# A nanobody against a WYL domain-containing protein

The target is a WYL domain-containing protein from Sphingopyxis.

Target sequence: MNIIELAVEALDRAIPLCILYEGKPKTIEVHAVGLSVKDNAPVIRGFQIDGEASRPLPCWALLRVDKIEEAGFGTPTSDAPRPGYVQGDKQMSKIIREIVL

Starting nanobody, numbered sequentially along its chain: QVQLVESGGGSVQAGGSLRLSCAASGNTSSIKVMGWFRQGPGKEREGVASIMISSGTTYYTDSVKGRFTISQDNAKNTIYLQMNSLKPEDTAMYFCAGQAIDPDSSGIGRRKKYWGRGTQVTVSS

A model of the two together, with the target as the first chain:
């Protein structure tokens, strides 16, 4: 299962996604999977609940799939959707899956 | 399983108001998001408004911002859509939708969308 498929499944099953992102472990609640407006590369909108971040946790992040070195399912359950999620993510040129209706 | 029942549709002149209701029944504690979609003649179904049940956070499509208000009464497992300043282009079948986390055979949840049967809204000039 590739990283995009893992992210979509994590969203659909309400399971956190555990990733190694630029060498840093992150636990995220996936809210959307899509393509970046900047270059159409795959991206994930996640709410980071654990691990390493440059900002205090919990925090929102737009994560590039090409920077994810490893990915796997975390411990159920993801509490997504979280307050602050903006439906129709304007930083995505195409949304493959998003958590809302 | 979740069942959704809409009510409050009807005919109104442009500039008028209508209030739609959607009552949820069944496994309502598993519902995370509820909202409204609409489908006009010859058009694809589009999202109108949604509300995150736990937080009350709302979303509106641009064409209804400032005119429509989604709200909830969690004691009644019901959401509402207050539609003000109605226009002929708001004419559509309006569908309630809900997203719930249903357990599968392994006991792990899976998000599932539920749909109501729809209620017709007709806005005449």
């Amino acid at each position: 299962m590739n990283i995009i498929e893992l992210a979509v499944e994590a969203l659909d099953r309400a399971i956190p996604l555990c990733i190694l992102y630029e060498g840093k472990p992150k636990t995220i609640e996936v809210h959307a999977v899509g393509l970046s407006v900047k270059d159409n590369a795959p991206v994930i909108r996640g709410f980071q609940i654990d691990g390493e971040a440059s900002r205090p946790l919990p925090c929102w992040a737009l994560l590039r799939v090409d920077k994810i070195e490893e990915a796997g399912f975390g411990t159920p359950t993801s509490d997504a959707p979280r307050p602050g999620y903006v439906q129709g993510d304007k930083q995505m040129s195409k949304i493959i899956r998003e958590i809302v209706l | 399983q979740v069942q959704l029942v809409e009510s409050g549709g009807g005919s109104v002149q442009a500039g008028g108001s209508l209030r739609l209701s959607c009552a949820a029944s069944g496994n309502t504690s598993s519902i995370k998001v509820m909202g409204w979609f609409r489908q006009g003649p010859g058009k694809e179904r589009e999202g109108v408004a949604s509300i995150m049940i736990s937080s009350g956070t709302t979303y509106y499509t641009d064409s209804v911002k400032g005119r429509f208000t989604i709200s909830q009464d969690n004691a009644k497992n019901t959401i509402y859509l207050q539609m003000n300043s109605l226009k002929p282009e708001d004419t559509a079948m309006y569908f309630c939708a809900g997203q719930a986390i249903d357990p599968d055979s392994s006991g792990i949840g899976r998000r599932k969308k539920y749909w109501g049967r729809g209620t017709q809204v007709t806005v005449s000039s």

All structures and binding effects described here are predicted by computation, and none has been measured.

## CDR1 and the helical face

A quick pass on Lys32Arg with Gly109Leu predicts that the pair helps binding. In the binder's CDR1, Lys32 only grazes target Pro81, whereas Arg32 hydrogen-bonds to the backbone of target Ser78 and Ala80. Its broad guanidinium group is well suited to exposed carbonyls. In CDR3, Leu109 gives up glycine's backbone hydrogen bond to target Arg13 and just brushes Asp12 and Arg13, while binder Arg110 loses a close approach to Arg13's like charge. Either change could contribute, and both enter the baseline, the best design so far.

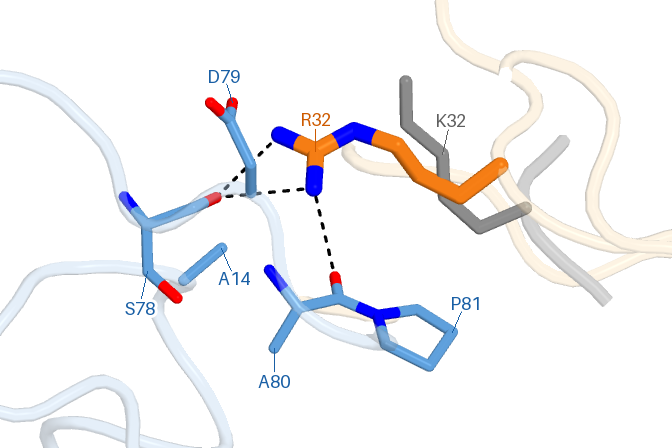
Lys32Arg near target Ser78, Ala80 and Pro81, with the old side chain gray, the new one orange and target residues blue. The close-ups each come from a single predicted structure, whose polar contacts are dashed; only those that persist from model to model count as bonds in the text.

When Tyr59Thr and Arg110Asn are modeled, the complex is strongly destabilized, and no reliable pose emerges. In the baseline, Tyr59 in CDR2 hydrogen-bonds to the backbone of target Tyr85 and rests against Leu101, while Arg110 forms a salt bridge with target Glu9 and lies along Arg13. Both replacements are shorter, and asparagine lacks the charge. The baseline stands.

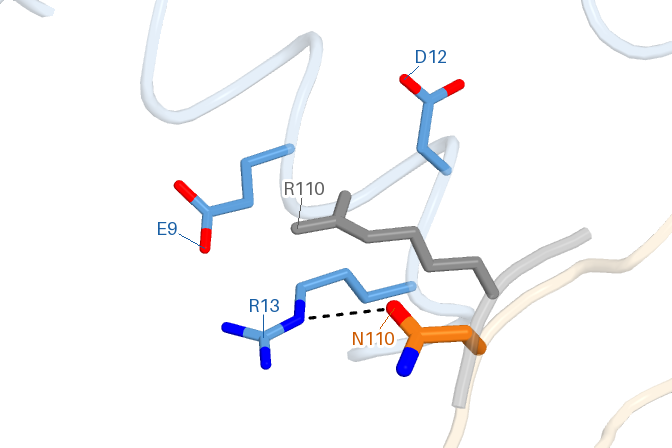
Arg110Asn beside target Glu9, Asp12 and Arg13.

## CDR2 and the end of the target chain

Consider Ser50Asn, Tyr59Trp and Arg110Pro, which together sharply worsen predicted binding and leave the nanobody without a dependable placement. Binder Ser50 normally touches Leu101, the target's last residue, whose hydrocarbon side chain offers little to an amide. Tryptophan keeps a ring at position 59 but lacks the hydroxyl, and proline cannot pair with target Glu9. None is kept.

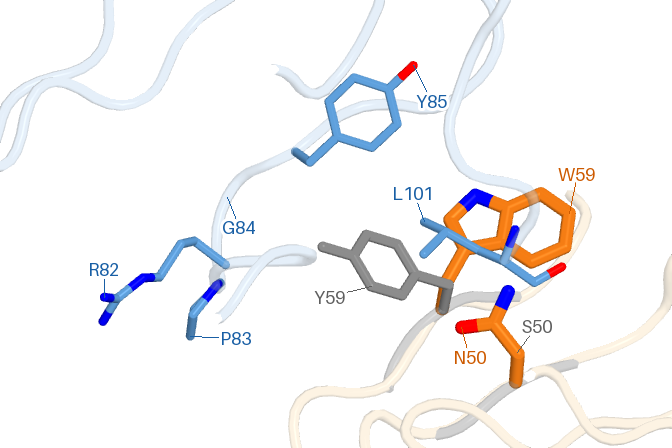
Tyr59Trp and Ser50Asn, overlaid on the baseline pose, near target Tyr85 and Leu101.

A quick pass on Tyr59Arg with Ile108Thr suggests serious harm to predicted binding, and the pair is dropped. Arginine can donate hydrogen bonds, but it may be a poor substitute for a ring beside target Leu101. In CDR3, threonine shrinks the nonpolar surface that Ile108 lays against target Arg13. With the pose uncertain, these explanations remain inferences.

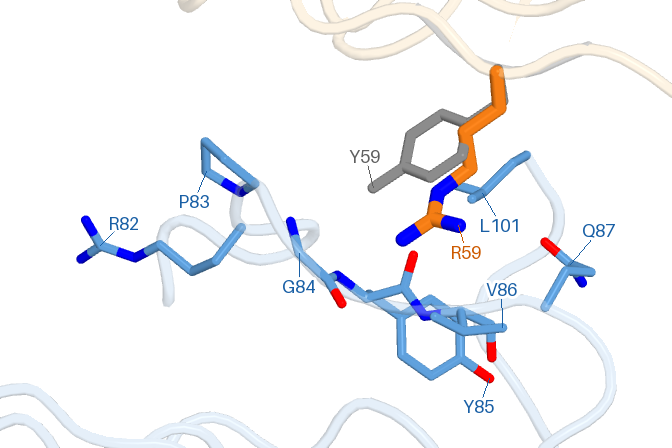
Tyr59Arg, overlaid on the baseline pose, near target Tyr85 and Leu101.

## CDR3 between the helix and the tail

When Thr57Tyr and Arg111Gln are modeled, the complex is greatly weakened and its geometry is unresolved. Thr57 in CDR2 normally meets target Pro83. Arg111 in CDR3 does much more: it hydrogen-bonds to the backbone of target Leu11 and Ala80, pairs its own backbone with Asp12, and nestles against Leu11, Asp12, Ala14 and Ile99. The shorter, neutral glutamine probably cannot span this site. The mutant is set aside.

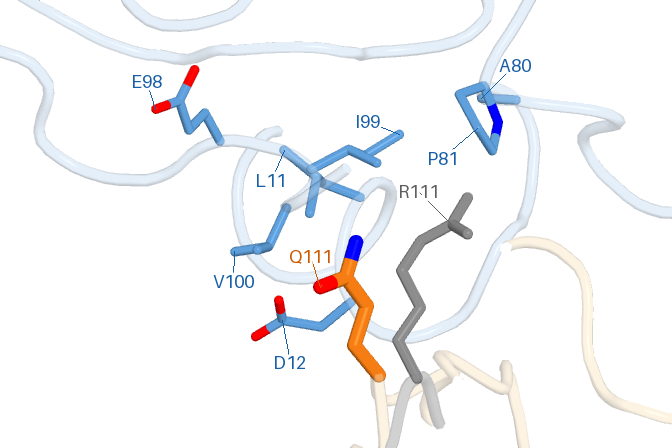
Arg111Gln, overlaid on the baseline pose, among target Leu11, Asp12, Ala80 and Ile99.

Consider Gln99Ala with Ile108Trp, which is predicted to bind far less well and yields no trustworthy arrangement. Alanine removes the amide through which binder Gln99 hydrogen-bonds to the backbone of target Val100. Tryptophan could in principle stack on target Arg13, but may be too bulky for isoleucine's place. Neither is retained.

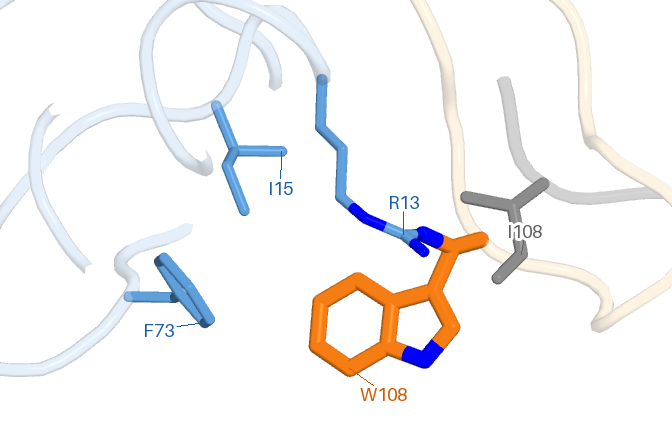
Ile108Trp near target Arg13, Ile15 and Phe73.

A quick pass on Arg32Tyr, Tyr59Met and Gln99Ile predicts a heavy loss of binding, with no settled pose. Each original residue hydrogen-bonds to target backbone: Arg32 at Ser78 and Ala80, Tyr59 at Tyr85, and Gln99 at Val100. The more hydrophobic replacements seem unable to reproduce that network, so the baseline stays.

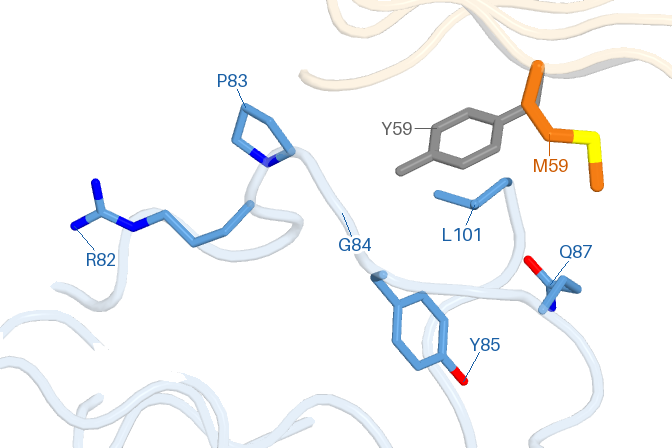
Tyr59Met, overlaid on the baseline pose, near target Tyr85 and Leu101.

When Thr57Asn and Arg111Thr are modeled, the complex is severely destabilized and cannot be placed with confidence. Asparagine offers a more polar surface to target Pro83, and threonine is likely too short to reach the backbone of both Leu11 and Ala80. Both are discarded.

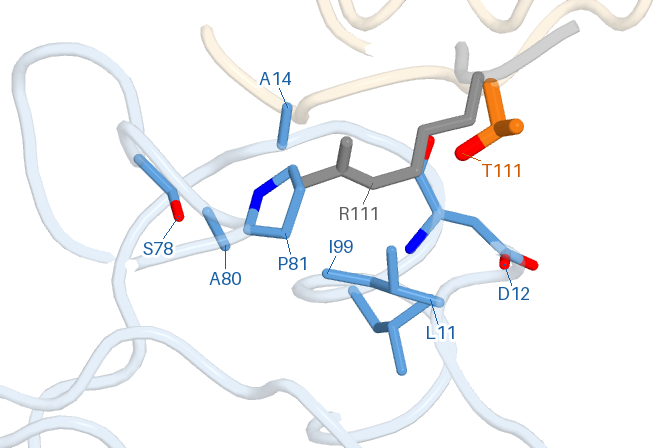
Arg111Thr, overlaid on the baseline pose, among target Leu11, Ala14, Ala80 and Ile99.

Consider Gln99Tyr with Arg111Val, which greatly worsens predicted binding and leaves the pose in doubt. Valine might suit target Leu11 and Ile99, but its side chain makes no hydrogen bonds. Tyrosine would present its donor farther out than the glutamine that meets target Val100. The baseline is unchanged.

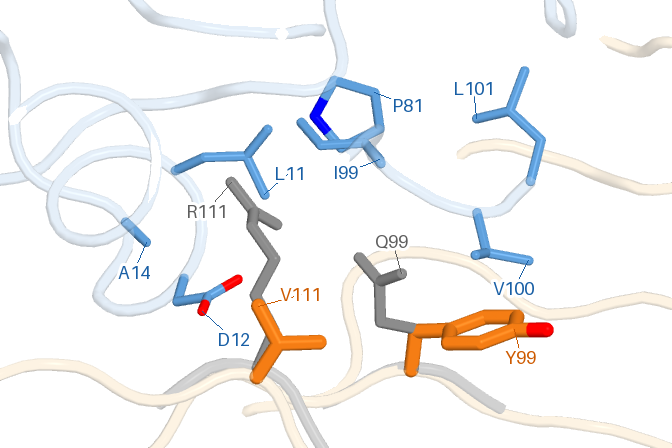
Arg111Val and Gln99Tyr, overlaid on the baseline pose, near target Leu11, Ile99 and Val100.

## Around the proline-containing loop

A quick pass on Met52Leu with Thr57Tyr predicts improved binding. The partners of these CDR2 residues do not change: Leu52 lies against target Pro81, Arg82 and Pro83, and Tyr57 against Pro83. The gain may reflect a better fit, since leucine is less flexible than methionine and aromatic rings sit well on proline. Both join the baseline. Tyr57's presence here also points to Arg111Gln as the likelier cause of their earlier joint loss.

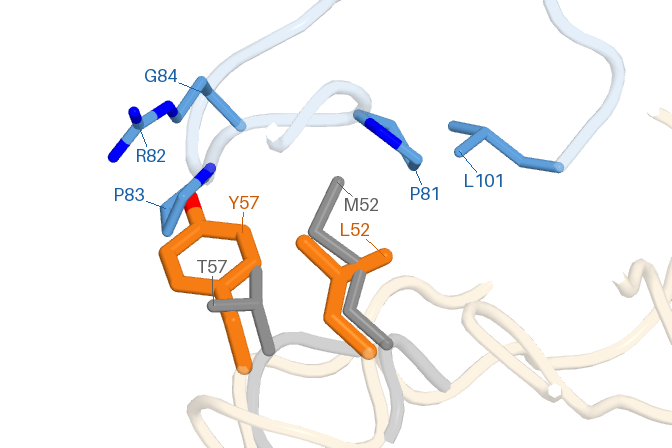
Met52Leu and Thr57Tyr beside target Pro81, Arg82 and Pro83.

When Met34Leu, Ser50Met and Leu109Pro are modeled, the complex is stabilized, and all are carried forward. Met50 keeps serine's contact with target Leu101 but offers a larger, nonpolar surface. Position 34 in CDR1 has no lasting target contact before or after, and Pro109 only skims target Asp12 and Arg13, as leucine does. Proline may stiffen CDR3, but the contacts do not reveal which mutation matters.

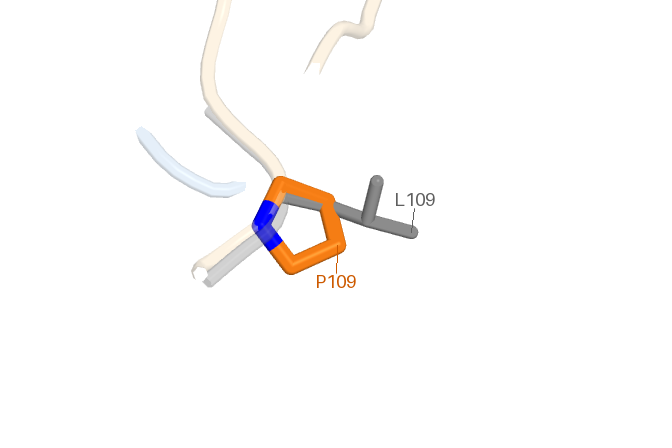
Leu109Pro, with no target residue near enough to be drawn.

## Polar contacts across the interface

Consider Gln99Leu, Ile108Tyr and Arg111Asn, which together cut predicted binding steeply and give no credible pose. Leucine cannot supply the side-chain hydrogen bond to target Val100, tyrosine adds bulk beside Arg13, and asparagine lacks arginine's reach toward Leu11 and Ala80. None is adopted.

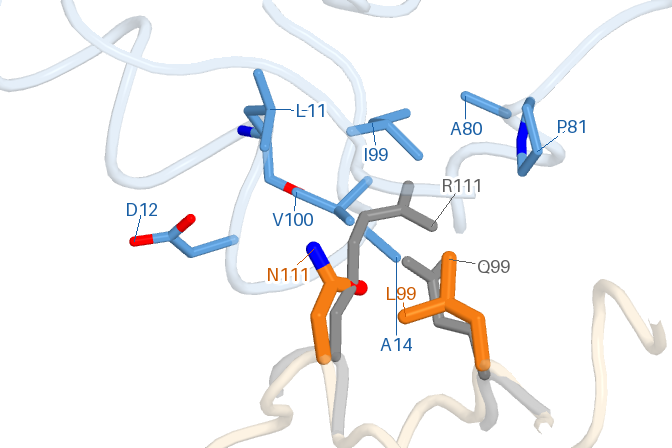
Arg111Asn and Gln99Leu, overlaid on the baseline pose, near target Leu11, Ala80 and Val100.

A quick pass on Tyr59Asn with Lys113Arg predicts much weaker binding. Tyr59 in this baseline hydrogen-bonds to target Tyr85 and leans on both Tyr85 and Leu101, whereas Asn59 only grazes Tyr85. In CDR3, Lys113 hydrogen-bonds to the backbone of target Leu101, but Arg113 merely rests against Val100. Binder Tyr57 also loses a contact with target Gly84 that it has in the baseline. The grip on both loop and tail appears to loosen, and the mutant is rejected.

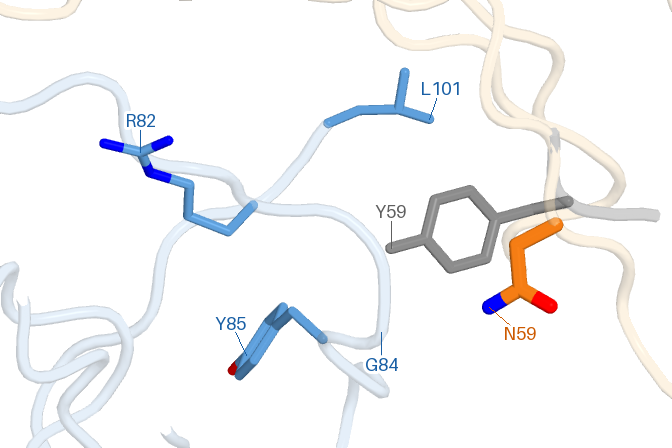
Tyr59Asn near target Gly84, Tyr85 and Leu101.

When Tyr57Val and Arg110His are modeled, the complex is markedly destabilized. Val57 still touches target Pro83 but not Gly84, and binder Tyr59 no longer nestles against target Tyr85. His110, shorter and mostly neutral, trades the Glu9 salt bridge and the Arg13 contact for a contact with target Asp12. That is apparently poor compensation, and the baseline holds.

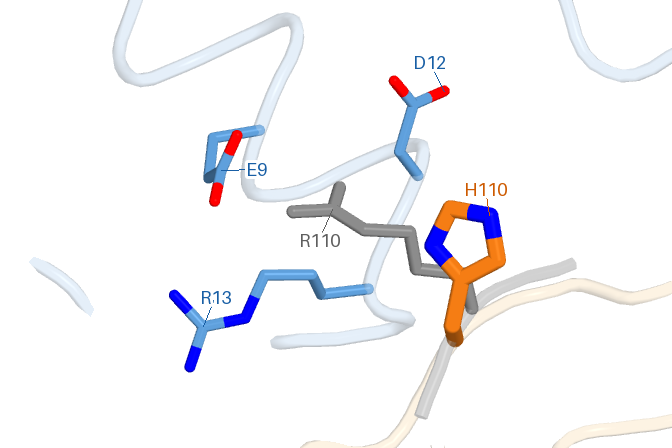
Arg110His beside target Glu9, Asp12 and Arg13.

Consider Arg32Asn with Ser55Leu, which leaves predicted binding far poorer and the orientation uncertain. Asparagine is probably too short to bridge the backbone of target Ser78 and Ala80. Ser55 in CDR2 makes only glancing contact with target Pro83, and leucine could crowd that edge. Neither is kept.

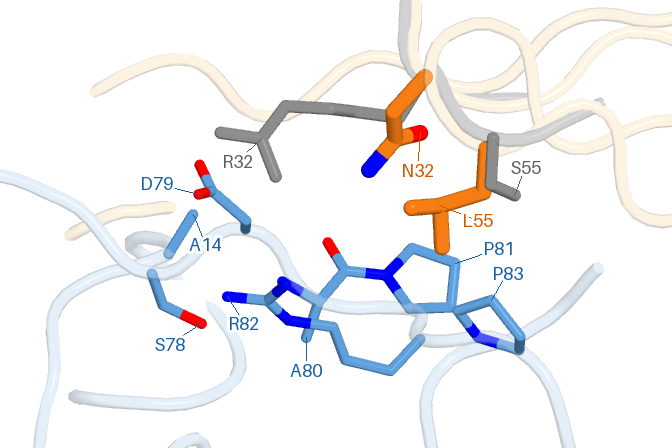
Arg32Asn and Ser55Leu, overlaid on the baseline pose, near target Ser78, Ala80 and Pro83.

## Side-chain shape at the helix and loop

A quick pass on Ile101Met with Arg111Tyr predicts a large drop in binding, without a well-defined complex. Ile101 in CDR3 sits against target Ala14, a contact that methionine might preserve. A rigid, neutral tyrosine, however, is unlikely to copy Arg111's bonding to target Leu11 and Ala80. The pair is abandoned.

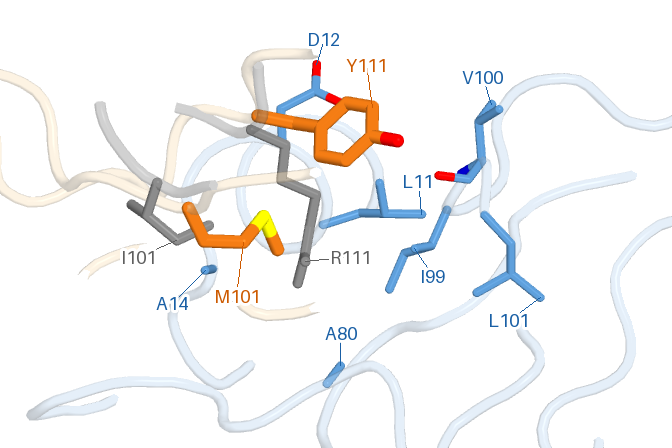
Arg111Tyr and Ile101Met, overlaid on the baseline pose, near target Leu11, Ala14 and Ala80.

When Leu52Trp and Tyr57Leu are modeled, the complex is much less stable and has no convincing pose. Tryptophan may overfill leucine's place against target Pro81, Arg82 and Pro83, while Leu57 removes the ring covering Pro83 and Gly84. Hydrophobicity alone seems insufficient, and the baseline remains.

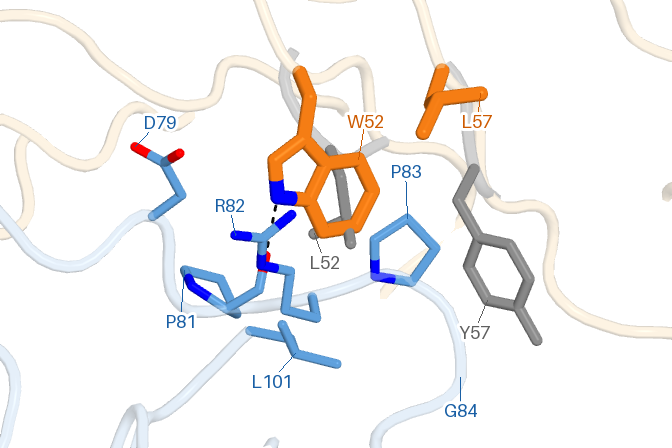
Leu52Trp and Tyr57Leu beside target Pro81, Arg82, Pro83 and Gly84.

Consider Val33Met, Tyr57His and Arg111Lys, which together worsen predicted binding substantially and give no reliable placement. Methionine lengthens the compact CDR1 residue that touches target Pro81 and Leu101, and histidine puts a smaller, more polar ring by Pro83. Lysine keeps the charge at position 111 but lacks the forked guanidinium group. The losses cannot be apportioned, and none of these mutations is kept.

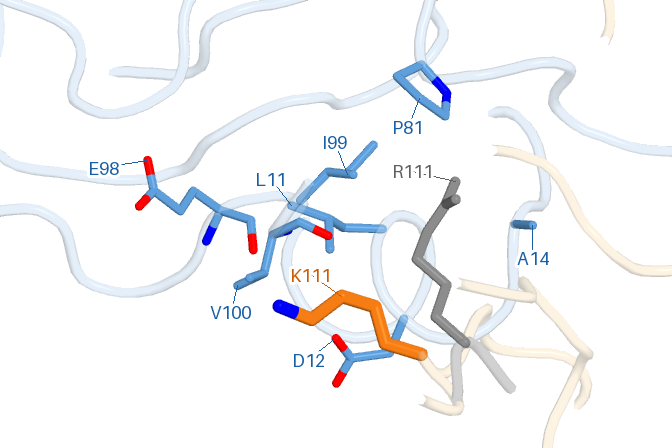
Arg111Lys, overlaid on the baseline pose, among target Leu11, Asp12, Ala14 and Ile99.

## What the target asks of a binder

The best design carries Lys32Arg, Met34Leu, Ser50Met, Met52Leu, Thr57Tyr and Gly109Pro. It is predicted to bind far better than the starting nanobody, with a confidently modeled interface.

Final sequence: QVQLVESGGGSVQAGGSLRLSCAASGNTSSIRVLGWFRQGPGKEREGVAMILISSGYTYYTDSVKGRFTISQDNAKNTIYLQMNSLKPEDTAMYFCAGQAIDPDSSGIPRRKKYWGRGTQVTVSS

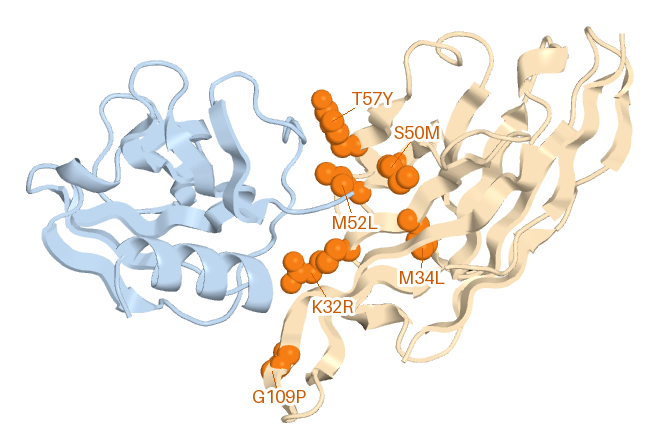
The final complex, with the target pale blue, the binder pale orange and side chains that differ from the start as orange spheres.

The predictions favor hydrogen bonds to the target's exposed backbone. Binder Arg32 serves Ser78 and Ala80, Arg111 serves Leu11, Asp12 and Ala80, Tyr59 serves Tyr85, Gln99 serves Val100, and Lys113 serves Leu101. They also favor a long, positive side chain at binder position 110 to pair with target Glu9.

Around these bonds, the favored side chains are nonpolar or aromatic and closely fitted. Binder Val33, Leu52 and Tyr57 cover the target loop from Pro81 to Gly84, Met50 meets target Leu101, and binder Ile101 and Ile108 meet target Ala14 and Arg13. Position 109 makes little contact and accepts leucine or proline.

The predictions argue against shortening or neutralizing the interface arginines, replacing Tyr59 or Gln99, or placing large rings at positions 52 and 108. Every mutant combines several mutations, so these preferences are inferred from recurring patterns, and they are firmest for Tyr59 and Arg111.